# A minibinder against a mannose-6-phosphate isomerase domain protein

The target was a mannose-6-phosphate isomerase type II C-terminal domain-containing protein from Pseudomonadota.

Target sequence: MKHDTTIRQNDAGMLRPNDVFLRDTRPWGHFDSLALGSRFQVKSIVVNPGAKLSLQSHVHRAEHWIVVEGTATVTIDQTETLVAENQWVYIPLGAKHRLANDGKVPLQLIEVQTGAYLGEDDIQRYEDIYDRA

Starting binder: SEEEEERIAAKIRKALRELIRLVREMEAAGEYPFNNDGDSELAREFRKVVRELVKLIKEFRRMR

Here is the predicted structure of the unmutated complex.
Amino acid sequence: MKHDTTIRQNDAGMLRPNDVFLRDTRPWGHFDSLALGSRFQVKSIVVNPGAKLSLQSHVHRAEHWIVVEGTATVTIDQTETLVAENQWVYIPLGAKHRLANDGKVPLQLIEVQTGAYLGEDDIQRYEDIYDRA
Amino acid sequence: SEEEEERIAAKIRKALRELIRLVREMEAAGEYPFNNDGDSELAREFRKVVRELVKLIKEFRRMR
């Protein structure tokens, strides 16, 4: 057994409101990794009002975004869609995509990544928004 | 800090495991063209887990 069957050894501590384990803070907000297995990873992603992530793609994984609070402005290839609370969207492997919060409240979503390789180096960025301000 | 906080955290972990299972089943079945109100058994179960997970995460956040 890989010993990540418990959805990582820190899943209880990672889910408490005041636990700050493995939080990755970015100019647009932050994310916390909630679960990591050999073929999946789950993150909680929080995007500040008015902020957006870079347009990006991945060649080894697909992503599933489930909105917990707020409304996501989601770009997938040439399509832009609003995804509201309790809704979800699928991002196919290889698709160019961007997550943005055009609203006035924090956006929180759960991202489920699936694929054979989930390394953080599997990313192609097409915009460098925060390097240029 | 509370028994209730841990109980909700445990429910969140269980919901996440179910979410992951359903995501992988939906990928295998090719059901991703369906909309958010799809009516297949798999889509209905996924929607149910999503609604439960969202509710639990909000409850957990209120408890700090």

None of these binders was made or assayed, and every structure and binding effect described is a prediction.

## The two helices and the target's strands

The first variant carried tyrosine in place of Phe60, a residue in the binder's second helix that had no lasting contact with the target. It was predicted to roughly match its parent, the starting design. Tyr60 found no regular partner either, so the added hydroxyl probably had little to act on. Phe60 was retained.

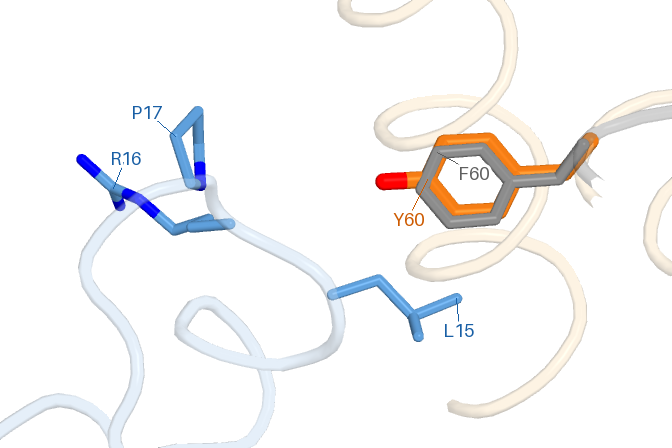
Tyrosine (orange) in place of Phe60 (gray), with target residues Leu15, Arg16 and Pro17 (blue). Throughout, dashed lines are the polar contacts of just the one model drawn; the text goes by what most predictions agree on, which may be fewer bonds.

Glutamate was tried in place of Ile20, which lay in the first helix against the target's strand residues Phe40 and Val42. Computed binding came out far weaker than for the parent. The binder shifted, Glu20 touched only Phe40, and the neighbouring side chains rearranged their packing. A carboxylate gives up water at a cost that nonpolar partners cannot repay, which was the likely difficulty here.

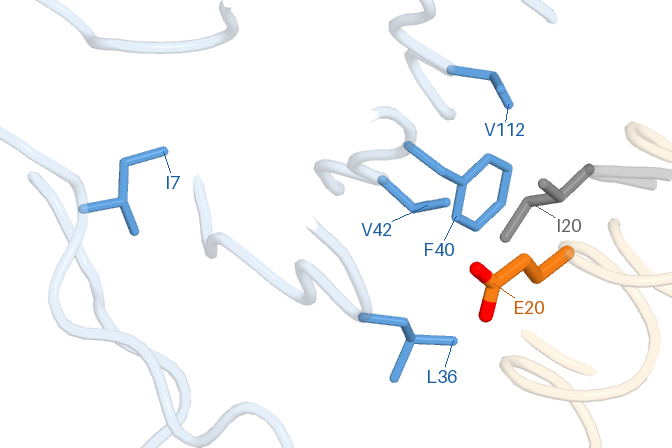
Glutamate in place of Ile20, with target residues Ile7, Leu36, Phe40, Val42 and Val112.

The next mutation put histidine in place of Phe46, a second-helix residue resting on target Trp88. The prediction placed it about level with the parent, and it was not kept. His46 still lay against Trp88 and also hydrogen-bonded to it. Among other changes, binder Asn36 gained a hydrogen bond to Trp88, binder Arg47 and Val50 left that residue, and binder Arg17 lost its salt bridge to target Asp11. The gains and losses may have cancelled.

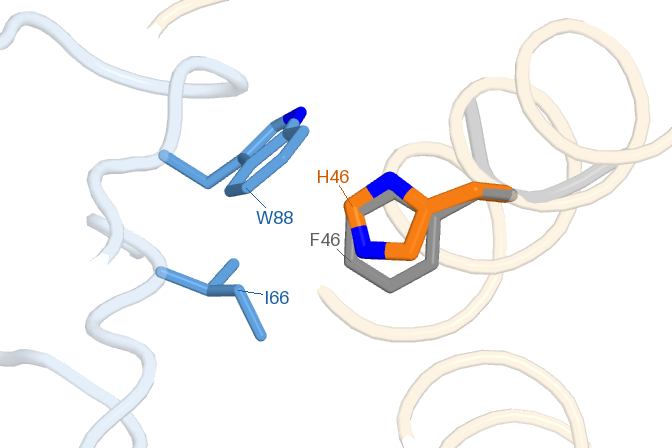
Histidine in place of Phe46, with target residues Ile66 and Trp88.

Another variant had glutamate in place of Leu16, the first-helix residue that met target Leu34. The predicted outcome was a large loss of binding. The binder moved, bringing Glu16 against target Val42, while binder Leu19 and Ile20 parted from target Val112 and Val42, respectively. As at position 20, a charge seemed poorly suited to this hydrophobic surface.

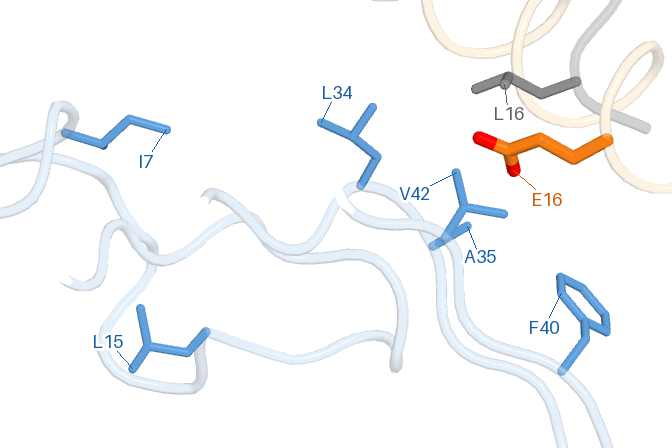
Glutamate in place of Leu16, with target residues including Leu34, Phe40 and Val42.

## The binder's loop and the surface around target His64 and Trp88

Three mutations came together: phenylalanine in place of Glu27, glutamate in place of Tyr32 and arginine in place of Lys58. Glu27, in the first helix, had hydrogen-bonded to target His64 and Thr114. Tyr32, in the loop, had leaned on target Tyr90, and Lys58, in the second helix, had formed a salt bridge with target Glu85. After these changes, the binder was expected to bind far more loosely. No reliable bound arrangement emerged. Arginine preserved the positive charge, so the removal of hydrogen-bonding ability at 27 and of the ring at 32 were likelier causes, though neither was isolated.

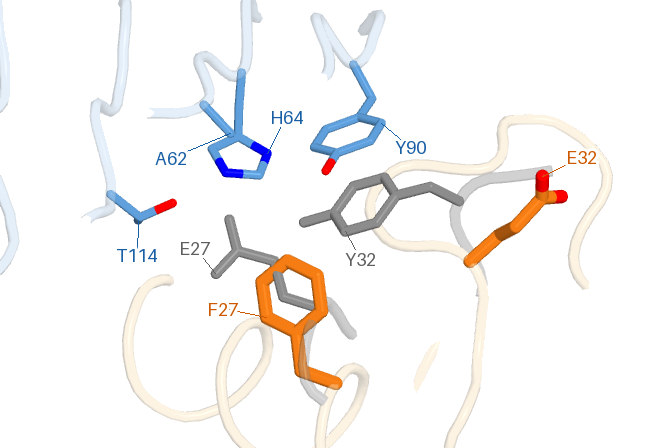
Phenylalanine in place of Glu27 and glutamate in place of Tyr32, with target residues Ala62, His64, Tyr90 and Thr114.

Isoleucine was then put in place of Asn36, a loop residue that nestled against target Gln87 and Trp88 and hydrogen-bonded to the Trp88 backbone. This binder was predicted to underperform the parent by a wide margin, and its position on the target became uncertain. Isoleucine is close to asparagine in size but has no side-chain amide, which suggested that the backbone hydrogen bond helped anchor the loop. Its branching might also have altered the loop's shape.

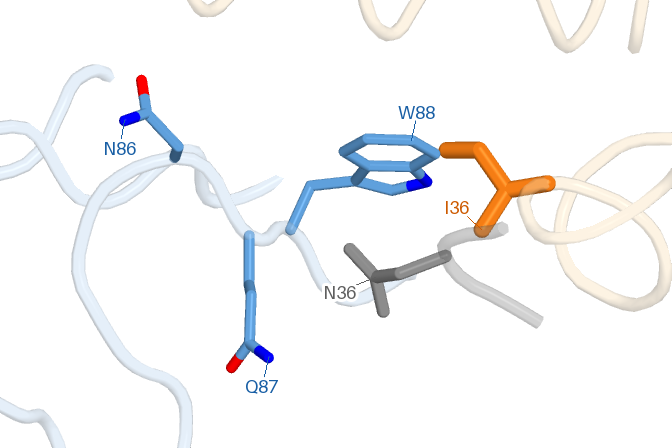
Isoleucine in place of Asn36, overlaid on the parent's pose, with target residues Asn86, Gln87 and Trp88.

The next variant combined glutamine in place of Glu6, aspartate in place of Glu27 and valine in place of Lys58. Glu6, in the first helix, had no consistent partner, whereas Glu27 had engaged target His64 and Thr114, and Lys58 target Glu85. Modelled binding came out much weaker than for the parent, with no dependable structure of the complex. Aspartate may have been too short to reach glutamate's partners, and valine could not form a salt bridge, but their effects could not be separated.

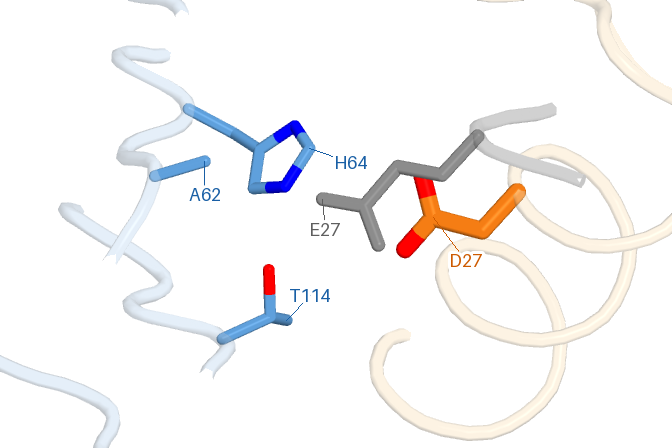
Aspartate in place of Glu27, with target residues Ala62, His64 and Thr114.

Leucine in place of Asn36 was joined by two second-helix mutations, glutamine in place of Val50 and histidine in place of Arg51. Asn36 had held the backbone of target Trp88, Val50 had sat among target Ile66, Asn86 and Trp88, and Arg51 had only grazed Asn86. The calculation placed this variant far below the parent and left its contacts unresolved. Losing the amide at 36 might have been enough, although a longer, polar residue at 50 could also have disturbed the packing.

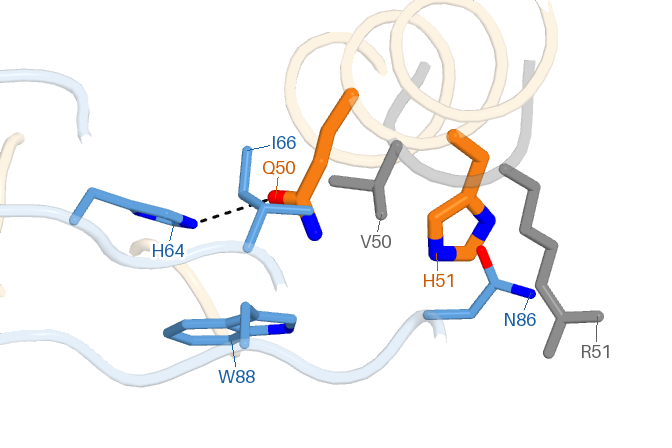
Glutamine in place of Val50 and histidine in place of Arg51, with target residues His64, Ile66, Asn86 and Trp88.

Another combination put leucine in place of Val23, histidine in place of Phe46 and alanine in place of Lys58. Val23, in the first helix, had fitted against target His64 and Val112, while Phe46 had met target Trp88 and Lys58 target Glu85. The computed outcome was a severe loss of binding, and the binder could not be placed with confidence. Since His46 alone had been tolerated, suspicion fell on crowding by the larger leucine, the missing salt bridge, or the mutations acting together.

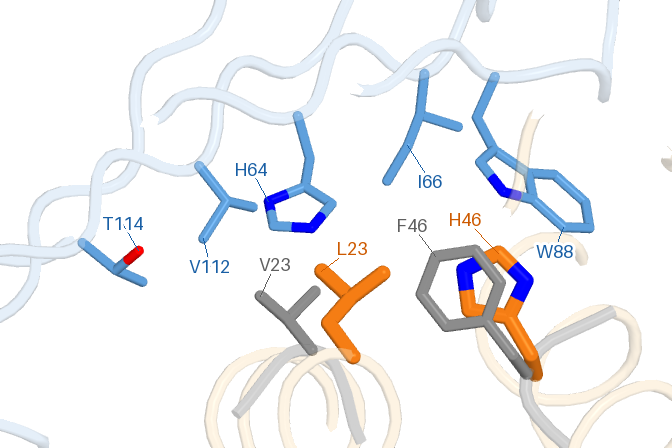
Leucine in place of Val23 and histidine in place of Phe46, with target residues His64, Ile66, Trp88, Val112 and Thr114.

## The hydrophobic face and its polar borders

With the starting design still the parent, methionine was tried in place of Arg61. This arginine, late in the second helix, had made a salt bridge with target Glu69 and a hydrogen bond to target Gln108. After the mutation, the binder was predicted to bind much more loosely. Met61 made no persistent contact, and binder Arg17 lost its salt bridge to target Asp11. The polar patch beside position 61 apparently offered little to a side chain so poor at hydrogen bonding.

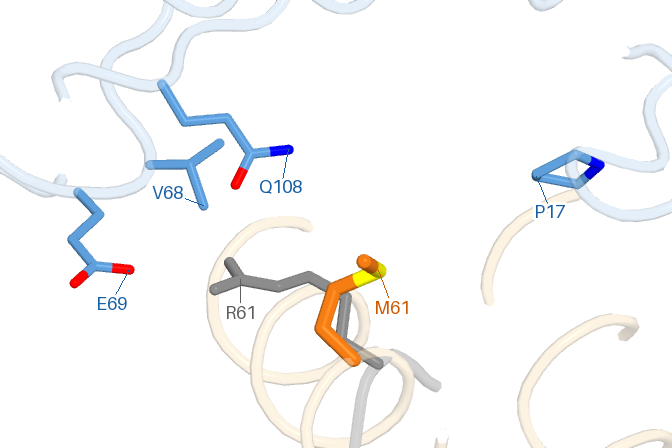
Methionine in place of Arg61, with target residues Pro17, Val68, Glu69 and Gln108.

Valine was next put in place of Ile20, the residue lying against target Phe40 and Val42. This binder was predicted to outbind the parent, and it became the new parent. Val20 touched Phe40 but not Val42, and the salt bridge from binder Arg17 to target Asp11 disappeared, so the contacts did not explain the gain. Possibly a smaller side chain that remained nonpolar let the helix settle more comfortably.

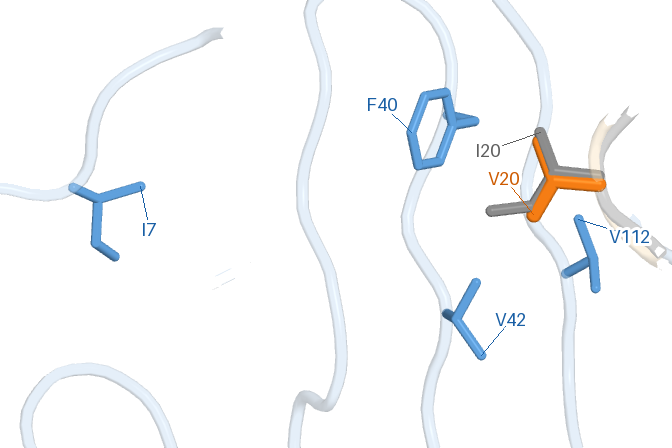
Valine in place of Ile20, with target residues Ile7, Phe40, Val42 and Val112.

The following variant had valine in place of Ile57, which reached from the second helix to target Val68 and Ile110. Predicted binding came out weaker than for the Val20 parent. Val57 kept Val68 but fell short of Ile110. Here isoleucine's extra carbon seemed to supply useful packing, and Ile57 stayed.

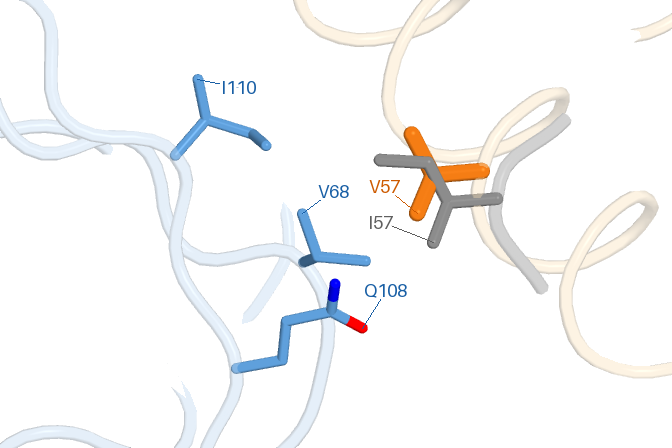
Valine in place of Ile57, with target residues Val68, Gln108 and Ile110.

Three charges were then reversed, with glutamate in place of Arg17, lysine in place of Glu27 and glutamate in place of Arg47. In this parent, Arg17 of the first helix touched target Met14, Glu27 bonded to target His64 and Thr114, and Arg47 of the second helix lay along target Trp88. The prediction put the variant far below the parent and gave no trustworthy binding geometry. Every variant lacking Glu27 had fared similarly, which pointed to its hydrogen bonds, but each had carried other mutations too.

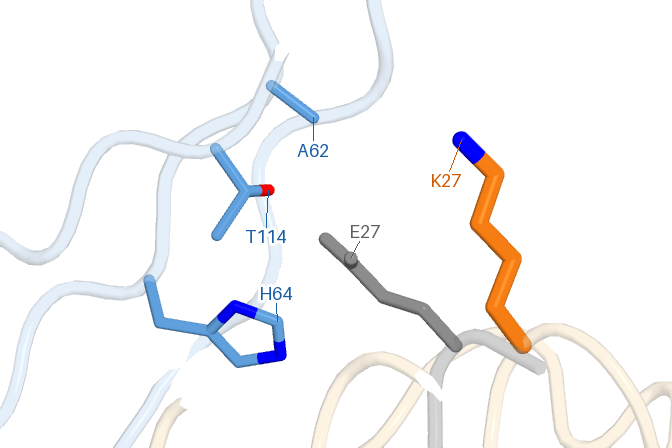
Lysine in place of Glu27, with target residues Ala62, His64 and Thr114.

Tyrosine was tried in place of Arg13, a first-helix residue that also rested on target Met14. The modelled outcome was a loss of binding, and arginine was retained. Tyr13 touched the same methionine, so the contacts left the loss unexplained. A rigid ring may have adapted less well than a flexible chain.

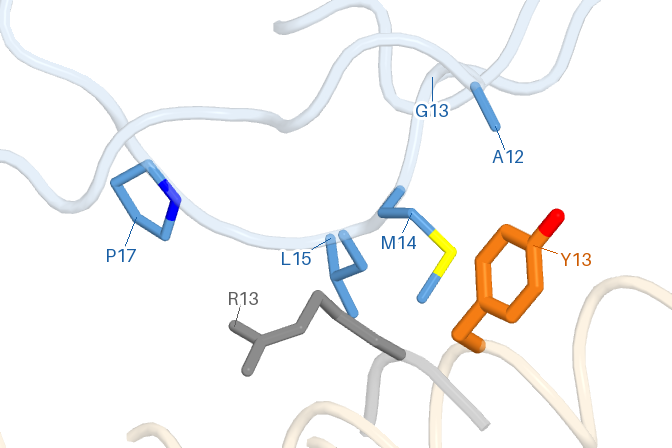
Tyrosine in place of Arg13, with target residues Ala12, Gly13, Met14, Leu15 and Pro17.

Another variant brought leucine in place of Glu5, glutamate in place of Phe34 and asparagine in place of Arg61. Neither Glu5, in the first helix, nor Phe34, in the loop, had a stable target contact, while Arg61 had engaged target Glu69 and Gln108. After these mutations, the binder was expected to bind more tightly, and all three were carried forward. Asn61 gave up the Glu69 salt bridge but kept a hydrogen bond to Gln108, and Leu5 and Glu34 found no steady partners. Binder Arg17 gained packing with target Ile7, as did binder Val54 and Lys58 with target Glu85. The contrast with methionine suggested that hydrogen bonding at 61 mattered more than charge, although the gain could not be assigned to any one mutation.

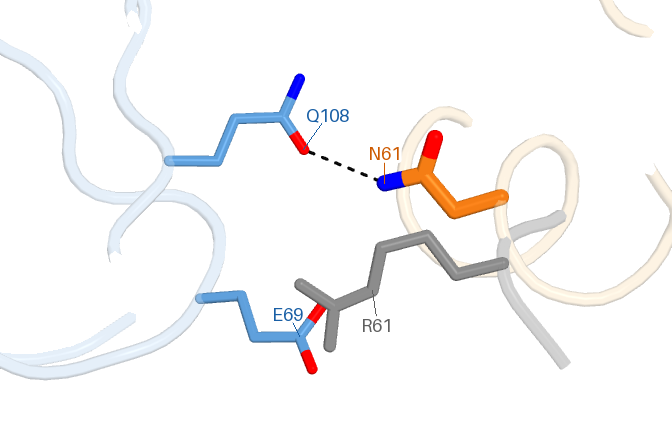
Asparagine in place of Arg61, with target residues Glu69 and Gln108.

Tyrosine in place of Phe60 was tried again in this new parent, where the phenylalanine now lay against target Leu15 and Arg16. The binder was predicted to roughly match the parent, which was kept. Tyr60 touched only Leu15, and binder Arg17 parted from target Ile7, so the lost contacts probably contributed little.

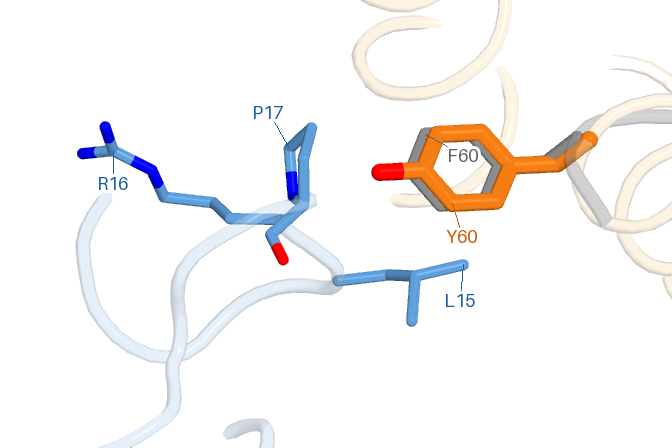
Tyrosine in place of Phe60, with target residues Leu15, Arg16 and Pro17.

## The interface as a whole

The best design carried Leu5, Val20, Glu34 and Asn61. It was predicted to bind far better than the starting design, and its interface was modelled with confidence.

Final binder: SEEELERIAAKIRKALRELVRLVREMEAAGEYPENNDGDSELAREFRKVVRELVKLIKEFNRMR

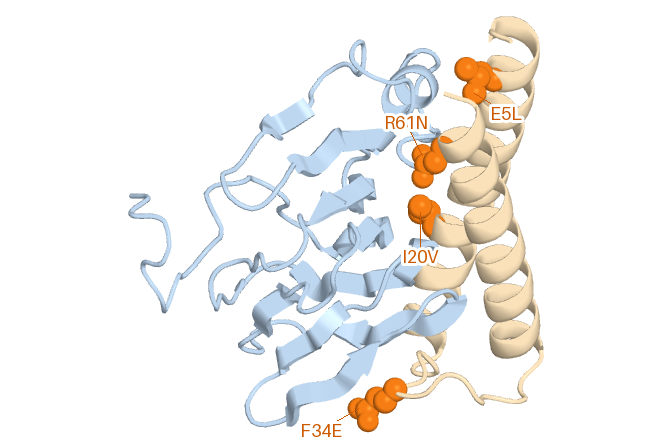
The final complex, with the target pale blue, the binder pale orange and the side chains changed from the start as orange spheres.

The predictions favored a nonpolar binder face laid across the target's strands, with Leu16, Leu19, Val20 and Ile57 meeting target Leu34, Val112, Phe40 and Ile110, respectively. The preferred size depended on the site: valine did better than isoleucine at 20, and the reverse held at 57. Binder Tyr32, Phe46, Arg47 and Val50 gathered around target Trp88, with histidine an acceptable ring at 46.

Around that face, the predictions favored hydrogen-bonding side chains: Asn36 for the backbone of target Trp88, a polar residue such as asparagine at 61 for target Gln108 and, less certainly, Glu27 for target His64 and Thr114. Support for Glu27, for a small residue at 23 and for Lys58 opposite target Glu85 came only from combined mutations. The clearest things to avoid were a negative charge at binder position 16 or 20 and a hydrophobic replacement at 36 or 61.